Student: The target is a LysR substrate binding domain-containing protein from Micrococcaceae. Its site spans several strands and the neighboring helices and loops.

Target sequence: MPETTSLELVLIGVEKRYCAMSVDDSLATKRTVTLAQVATAPLAINDRTGSTRLDLWPDGGHPHHTIPTNDVDDWLTVISSGKARGITAESTAHQYRRQGLTYRAVRDGPPVPVYAAWTKKDPPAMLQDIITLLAGL

Starting minibinder, 91 residues: MRRIDLRRLSLDNAPAEGAPRVEYLRAALEDVPDDDPARDVLDRLDDDPRSVQVYSIQGDDFWARRVRDVLRRNGIDPAAAPGRMLVLAAN

Modelled complex:
């Protein structure tokens, strides 16, 4: 009988979504923003992570224009120049910094769930203890 | 997209990134019940395969480091576990 590699998951946390913008953006004076506010400017599309997606907005509420970008460096450049805004996850916002660019939490953005995963066939030792510790995060 | 032979899949043999990793995850999650939290990952893979980010807990990514820190603080050596874990973020 062929063995299957099936994953089991446990939710370990969630990330907030952040809007990336130029420091000169009108939203940069705010502590947090909404999806509707983000949609008032073009959206730079980060093809590498899929974290920038139009279905975050209700019907008709998404940005009117998108600007495709080739990689994270291009994405950051387009945004820091003031040509577009971006949406990304909290961990990405902490990792990628650039002069002229700032981040604001999107208070009504859906969270990004984060899971720990392992194969049923080859679980880590002490699995139940690990699940208990990580599910408490 | 080419299908990955599940009989040869392991976390050690998972493709590093890109479309092959997406097909690996889809195949590994194929039989998830509708009410399982893992359904969120499958839904994201269906909508945009690039939206699922994968981290080895042995790596330097933010979530991998956080998981290892929690385990160490509670007396569990992440390097001593015989199995392997991944971290999945479903953007």
């Amino acid at each position: 009988m062929p063995e299957t590699t099936s994953l089991e998951l446990v939710l370990i946390g969630v990330e907030k979504r952040y809007c990336a913008m130029s420091v000169d953006d009108s939203l940069a004076t705010k502590r947090t923003v909404t999806l509707a506010q983000v949609a008032t400017a073009p959206l730079a599309i980060n093809d590498r992570t899929g974290s920038t997606r139009l279905d975050l907005w209700p019907d008709g509420g998404h940005p009117h224009h998108t600007i495709p970008t080739n990689d994270v460096d291009d994405w950051l450049t387009v945004i820091s120049s003031g040509k577009a805004r971006g949406i990304t996850a909290e961990s990405t916002a902490h990792q990628y910094r650039r002069q002229g660019l700032t981040y604001r939490a999107v208070r009504d953005g859906p969270p990004v769930p984060v899971y720990a995963a392992w194969t049923k066939k080859d679980p880590p030792a002490m699995l139940q203890d690990i699940i208990t510790l990580l599910a408490g995060l | 997209m080419r299908r990955i032979d599940l009989r040869r899949l392991s976390l050690d043999n998972a493709p590093a990134e890109g479309a092959p990793r997406v097909e690996y995850l889809r195949a590994a999650l194929e039989d998830v019940p509708d009410d399982d939290p893992a359904r969120d990952v499958l839904d994201r893979l269906d909508d945009d395969p690039r939206s699922v980010q994968v981290y080895s807990i042995q790596g330097d990514d933010f979530w991998a480091r956080r998981v290892r820190d929690v385990l160490r603080r509670n007396g569990i050596d992440p390097a001593a576990a015989p199995g392997r874990m991944l971290v999945l973020a479903a953007n």

Tutor: All structures and binding outcomes here come from computation, not measurement. Each candidate mutates the current lead, the best binder so far.

Student: In binder strand 2, V87 grazes target V114 and Y115, while A90 pairs backbones with target P113. Is V87F+A90K worth pursuing?

Tutor: No, predicted binding is far worse. K90 keeps the pairing and F87 meets target I12 and A116, but binder D40 loses its hydrogen bond to target Y115. The ring may crowd the interface.

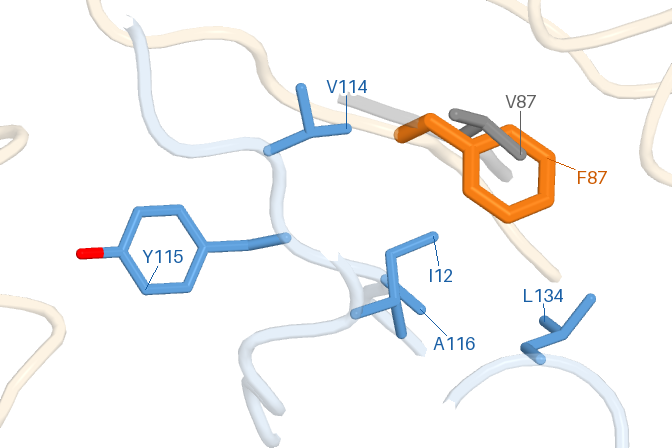
V87F near target I12 and A116, with the old side chain gray, the new orange and target residues blue. The close-ups each come from a single predicted structure, whose polar contacts are dashed; the description keeps to bonds found in a majority of the models.

Student: Binder loop residues L6 and P49 have no steady contacts, and F62 in helix 3 touches target S91. Does L6E+P49S+F62P push affinity up or down?

Tutor: Far down, in the prediction. No reliable pose emerges, so contacts cannot explain it. Trading leucine for a charge might disturb the loop.

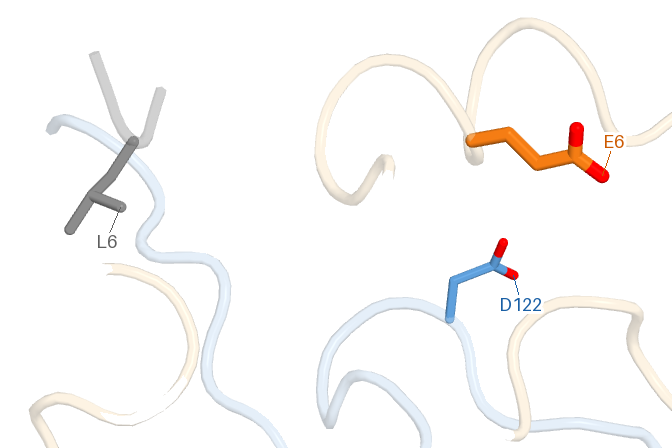
L6E, laid onto the earlier pose, near target D122.

Student: Binder Q53 in strand 1 touches target T49, V67 in helix 3 meets target L134, and loop residue G83 grazes target D122. Is Q53W+V67N+G83S neutral?

Tutor: No, it is predicted to be very detrimental. The pose shifts, with W53 hydrogen-bonding to target T49's backbone. N67 sets a polar amide against the greasy target L134, a plausible cost.

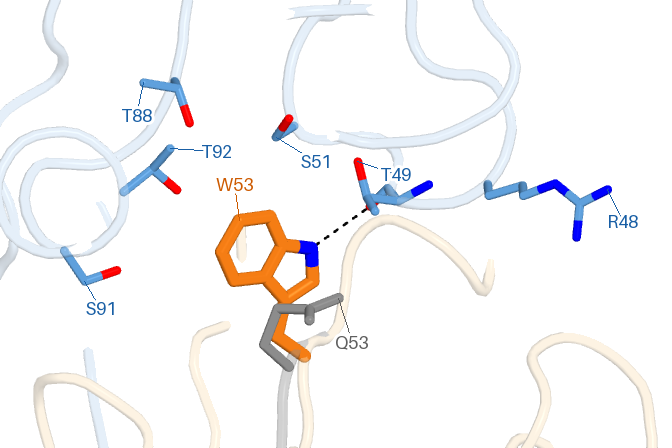
Q53W beside target T49 and S51.

Student: Besides Q53, take binder A89 in strand 2, grazing target V112 to V114, and terminal N91, whose backbone bonds to target R17 and R53. True or false: Q53R+A89Q+N91S binds less well than the current lead.

Tutor: False; predicted binding improves, and all three mutations carry forward. Q89 hydrogen-bonds to target E15 and S91, polar partners that alanine's methyl cannot satisfy. Binder S91 keeps its backbone bonds and adds target V112, while binder R53 only brushes target T49. Q89 is the likeliest contributor, though it isn't isolated.

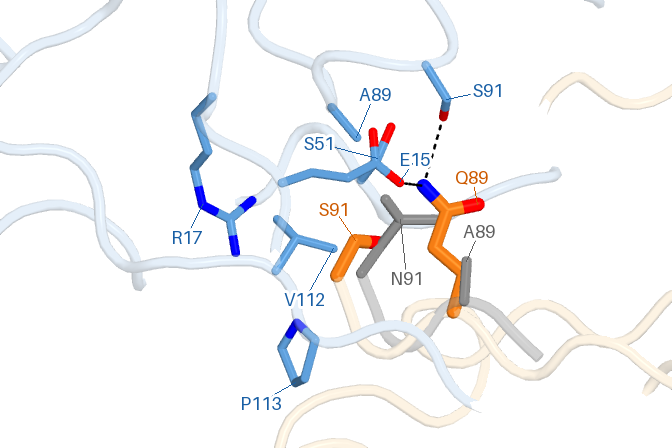
N91S and A89Q among target E15, R17, S91 and V112.

Student: Binder loop residue D61 grazes target Q95, F62 rests on target S91 and H94, and binder S91 touches target S51 and V112. Would D61G+F62P+S91N be a step backward?

Tutor: More like standing still, by the prediction, so the current lead stays. In a shifted pose, P62 keeps target S91 but loses H94, and N91 retains the backbone bonds. Proline may be tolerable because it sits at the helix's start.

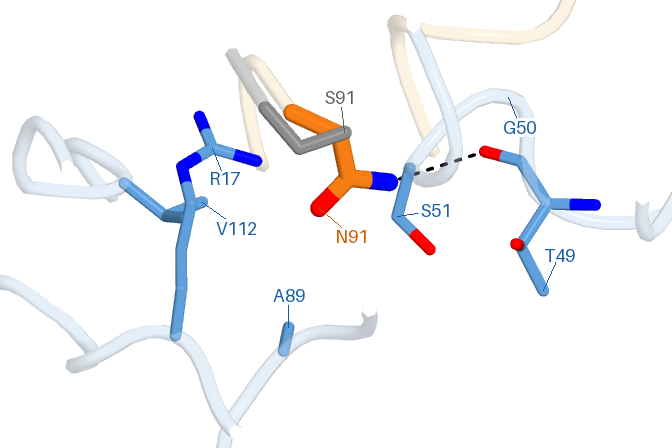
S91N near target R17, S51 and V112.

Student: In a binder loop, S10 has no steady partner and L11 touches target L7, W118 and T119. Does S10T+L11I compromise recognition?

Tutor: No, modelled recognition is about the same, and the current lead stays. I11 keeps only target T119, suggesting the other contacts matter little.

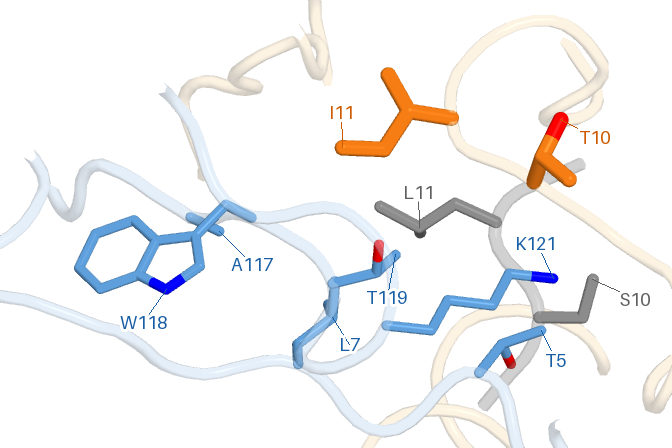
L11I and S10T near target L7, W118 and T119.

Student: Binder loop residue L6 now touches target L7, while R8 has no steady contact. L88 in strand 2 pairs backbones with target Y115 and rests against A117. Is L6E+R8P+L88R worth pursuing?

Tutor: No, computed binding is far worse, with no dependable pose. Placing charges at hydrophobic contacts is a likely cause.

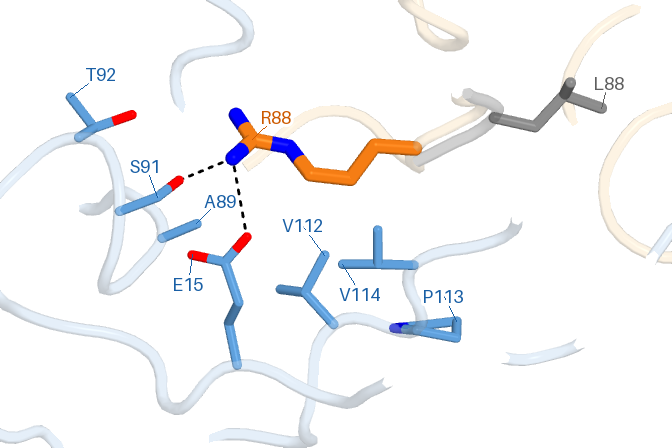
L88R with target E15, P113 and V114.

Student: Binder loop residues R2 and D5 lack steady contacts, and Q89 bonds to target E15 and S91. Which way does R2Y+D5K+Q89G move affinity?

Tutor: Sharply down, the model predicts. Y2 and K5 find no partners, G89 loses those bonds, and binder A90 unpairs from target P113. Glycine probably loosens the strand as well as removing the amide.

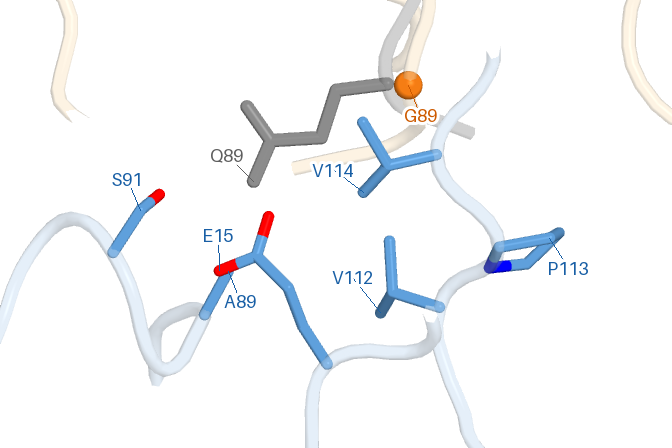
Q89G near target E15, S91 and P113.

Student: Binder R66 in helix 3 grazes target L137, and loop residue R84 forms a salt bridge with target D122. With Q89 also changing, is R66E+R84H+Q89N neutral?

Tutor: No, the predicted harm is large. The binder repositions: E66 meets target L7, H84 loses the bridge, and N89 lands by target D122 and P124. Asparagine may be too short for glutamine's job, though the charge changes could also be responsible.

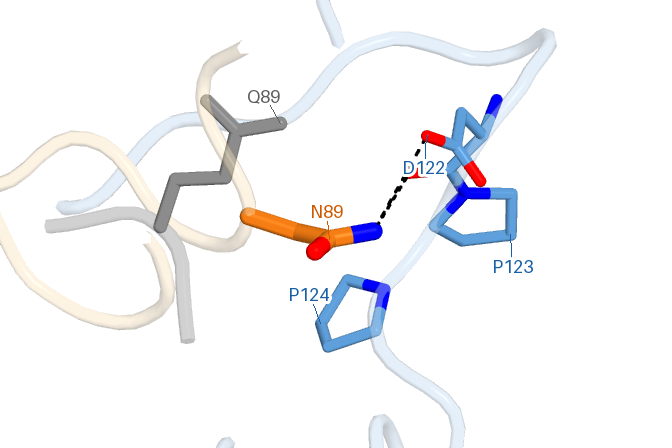
Q89N by target D122 and P124, with the old binder laid onto the new pose.

Student: Binder loop residue A81 touches target P124 and A125, while L6 and L88 meet target L7 and A117. True or false: L6R+A81G+L88P weakens binding.

Tutor: True, predicted binding is far weaker, and no convincing pose appears. Proline lacks the backbone NH used in strand pairing, so P88 is a suspect, as is the charge at binder position 6.

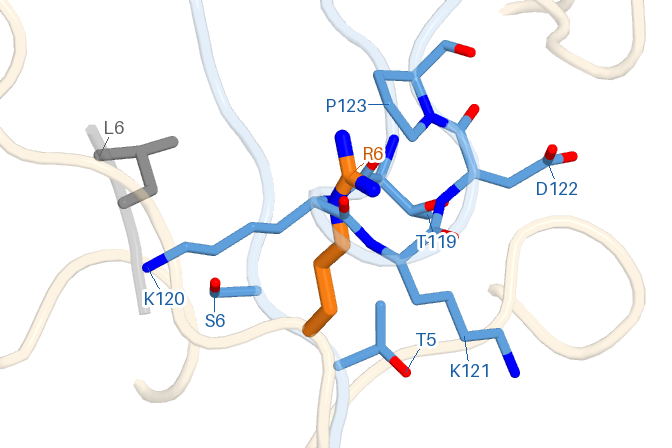
L6R, laid onto the earlier pose, near target T119 and D122.

Student: Binder M85, just before strand 2, touches target P124 and I130, and L86 pairs backbones with target A117. Would M85F+L86I be a step backward?

Tutor: Yes, predicted binding worsens. F85 adds target W118 and I86 nestles against target A117, but binder A90 loses its packing with target P113. A rigid ring may fit less easily than flexible methionine.

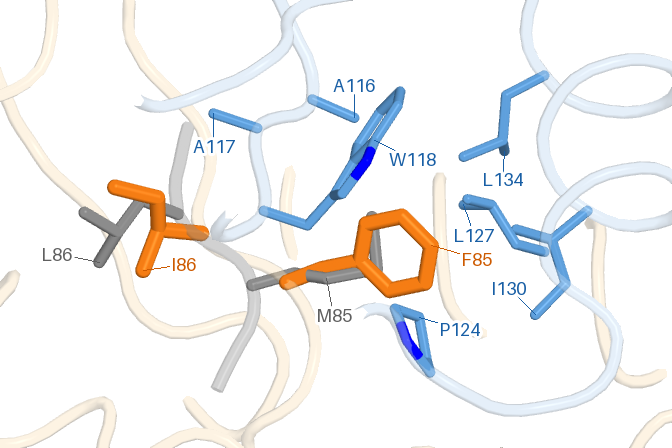
M85F and L86I among target A117, W118, P124 and I130.

Student: Binder P37 in helix 2 bonds through its backbone to target Y115. Binder D48, in a loop, and R53 graze target G50 and T49, respectively. Does P37L+D48E+R53F compromise recognition?

Tutor: Yes, modelled recognition suffers. L37 reaches target L9 and V10, E48 meets target R53, and F53 covers target T49 and S51. But the pose shifts and binder V70 leaves target L133 and L134, perhaps outweighing those gains.

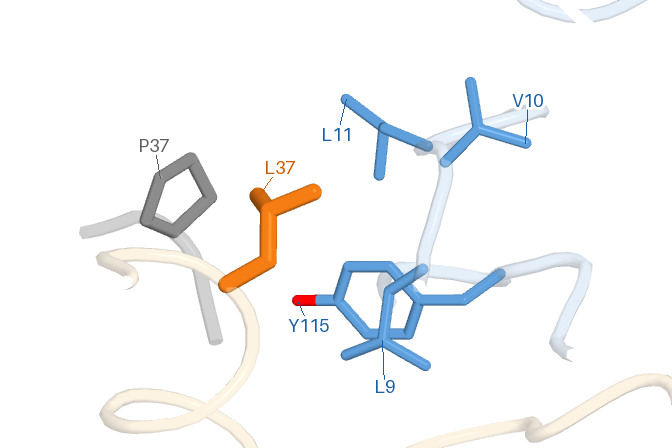
P37L beside target L9, V10 and Y115.

Student: In the binder's loops, R8 is unengaged, P82 touches target I130, and R84 bridges to target D122. Is R8L+P82K+R84Y worth pursuing?

Tutor: No, it is expected to bind worse. L8 and K82 have no steady partners, and Y84 leans on target P124. Losing the salt bridge and the proline's packing could explain it.

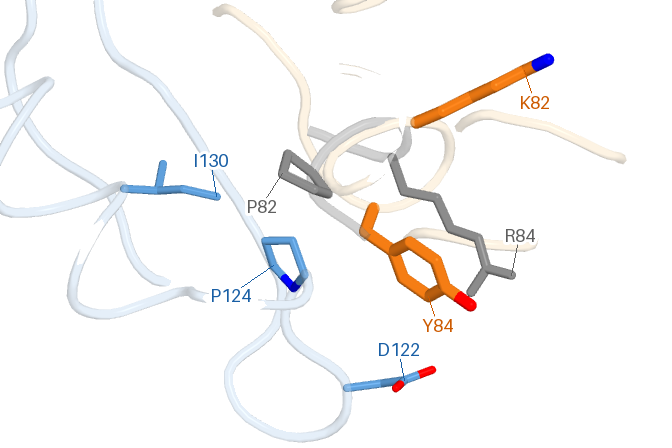
R84Y and P82K near target D122, P124 and I130.

Student: Take binder L6 and L88 again, against target L7 and A117. Does L6E+L88R send affinity up or down?

Tutor: Far down in the prediction, again without a reliable pose. R8P is therefore unnecessary for that loss, though the two leucines' roles remain entangled.

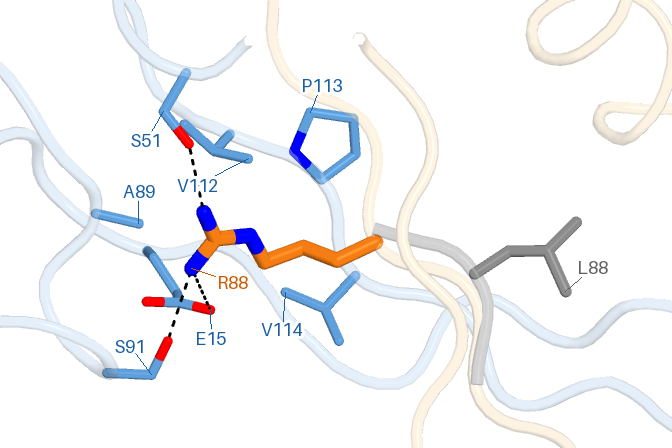
L88R near target V112, P113 and V114.

Student: Binder loop residue R7, next to the unengaged R8, grazes target T5, and L71 in helix 3 touches target I130. Is R7N+R8L+L71A neutral?

Tutor: No, it is computed to be detrimental. None of the new residues holds a contact. Alanine is probably too small to cover target I130.

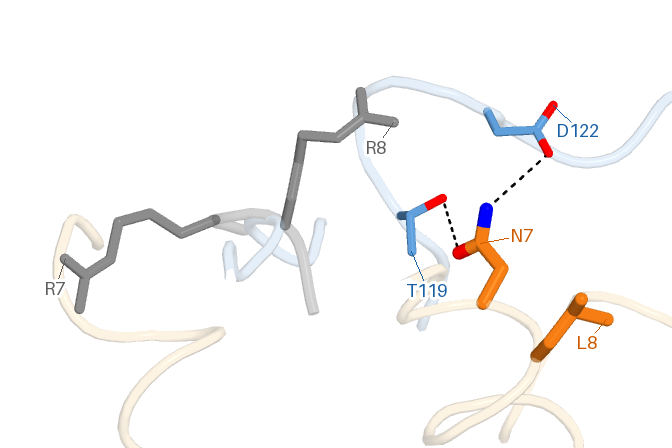
R7N and R8L near target T119 and D122, with the old binder laid onto the new pose.

Student: Binder loop residue R50 forms a salt bridge with target D47, and D61 brushes target Q95. True or false: R50L+D61N binds less well.

Tutor: True, according to the prediction. L50 only skims target D47, N61 has no partner, and the shifted pose costs helix 3 some packing. The arginine may help hold the binder in position.

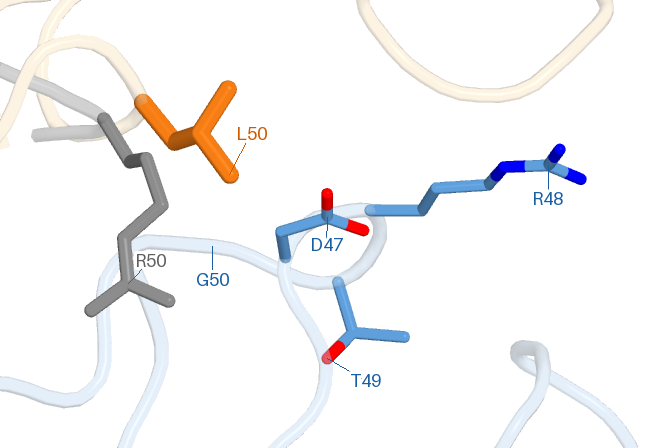
R50L beside target D47 and T49.

Student: Binder R8 has no steady contact, and A81 sits on target P124 and A125. Would R8A+A81L be a step backward?

Tutor: No, a predicted step forward, and it becomes the current lead. L81 spans target P124 and I130, plausibly burying more hydrophobic surface. The pose shifts, bringing binder Y24 to target P2 and binder D31 to target S6. Neither mutation is tested alone.

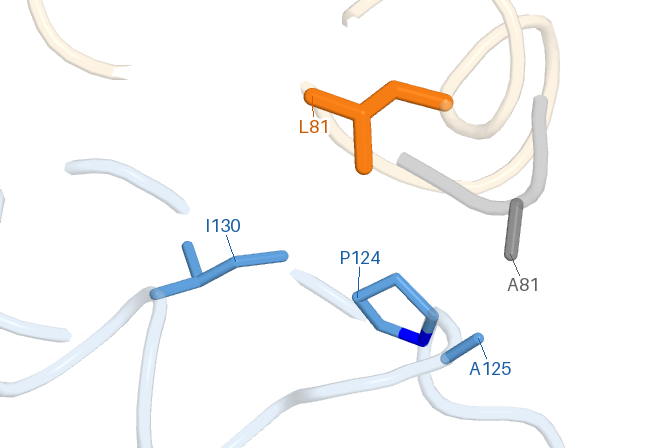
A81L among target P124, A125 and I130.

Student: Binder D61 grazes target Q95, F62 lies against target S91 and H94, and L86 pairs with target A117. Does D61S+F62Y+L86I compromise recognition?

Tutor: No, predicted recognition improves, and these mutations are kept. S61 and Y62 retain the same partners, I86 adds packing on target A117, and binder V87 reaches target I12. Branched isoleucine suits strands and tyrosine may suit that polar patch, but L86I also appears in a losing candidate, so credit is uncertain.

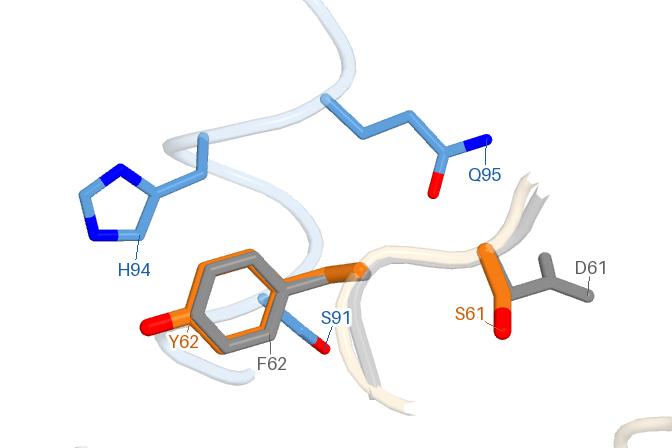
F62Y and D61S near target S91, H94 and Q95.

Student: Which design comes out best overall?

Tutor: The one carrying R8A+Q53R+D61S+F62Y+A81L+L86I+A89Q+N91S. It is predicted to bind far better than the start, with a confidently modelled interface.

Final sequence: MRRIDLRALSLDNAPAEGAPRVEYLRAALEDVPDDDPARDVLDRLDDDPRSVRVYSIQGDSYWARRVRDVLRRNGIDPAALPGRMIVLQAS

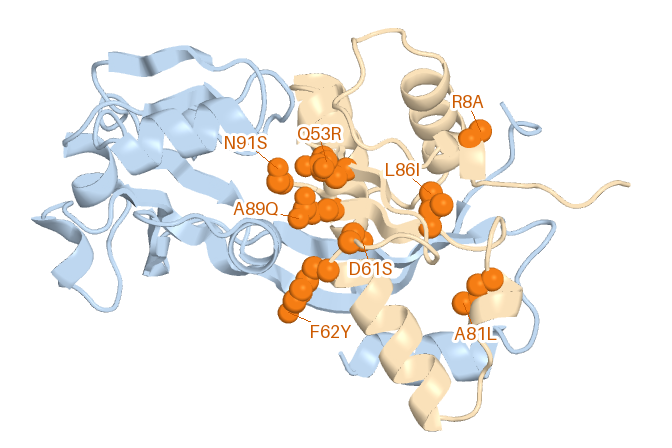
The final complex, with the target pale blue, the binder pale orange and side chains that differ from the start as orange spheres.

Student: What does this target want from a binder?

Tutor: The predictions favor a strand whose I86, L88 and A90 pair backbones with target A117, Y115 and P113, with glutamine at binder position 89 reaching target E15 and S91. They also favor hydrophobic cover for target I130, L133 and L134, supplied by binder V67, V70, L71, L81 and M85. Binder W63, never varied, lies against target I12 and V114, while binder arginines R50 and R84 engage target D47 and D122.

Since the mutations come in groups, the warnings are inferences. The predictions disfavor charges replacing binder L6 and L88, proline or glycine within strand 2, aromatic rings at binder positions 53, 85 and 87, and polar or smaller replacements for binder V67 and L71.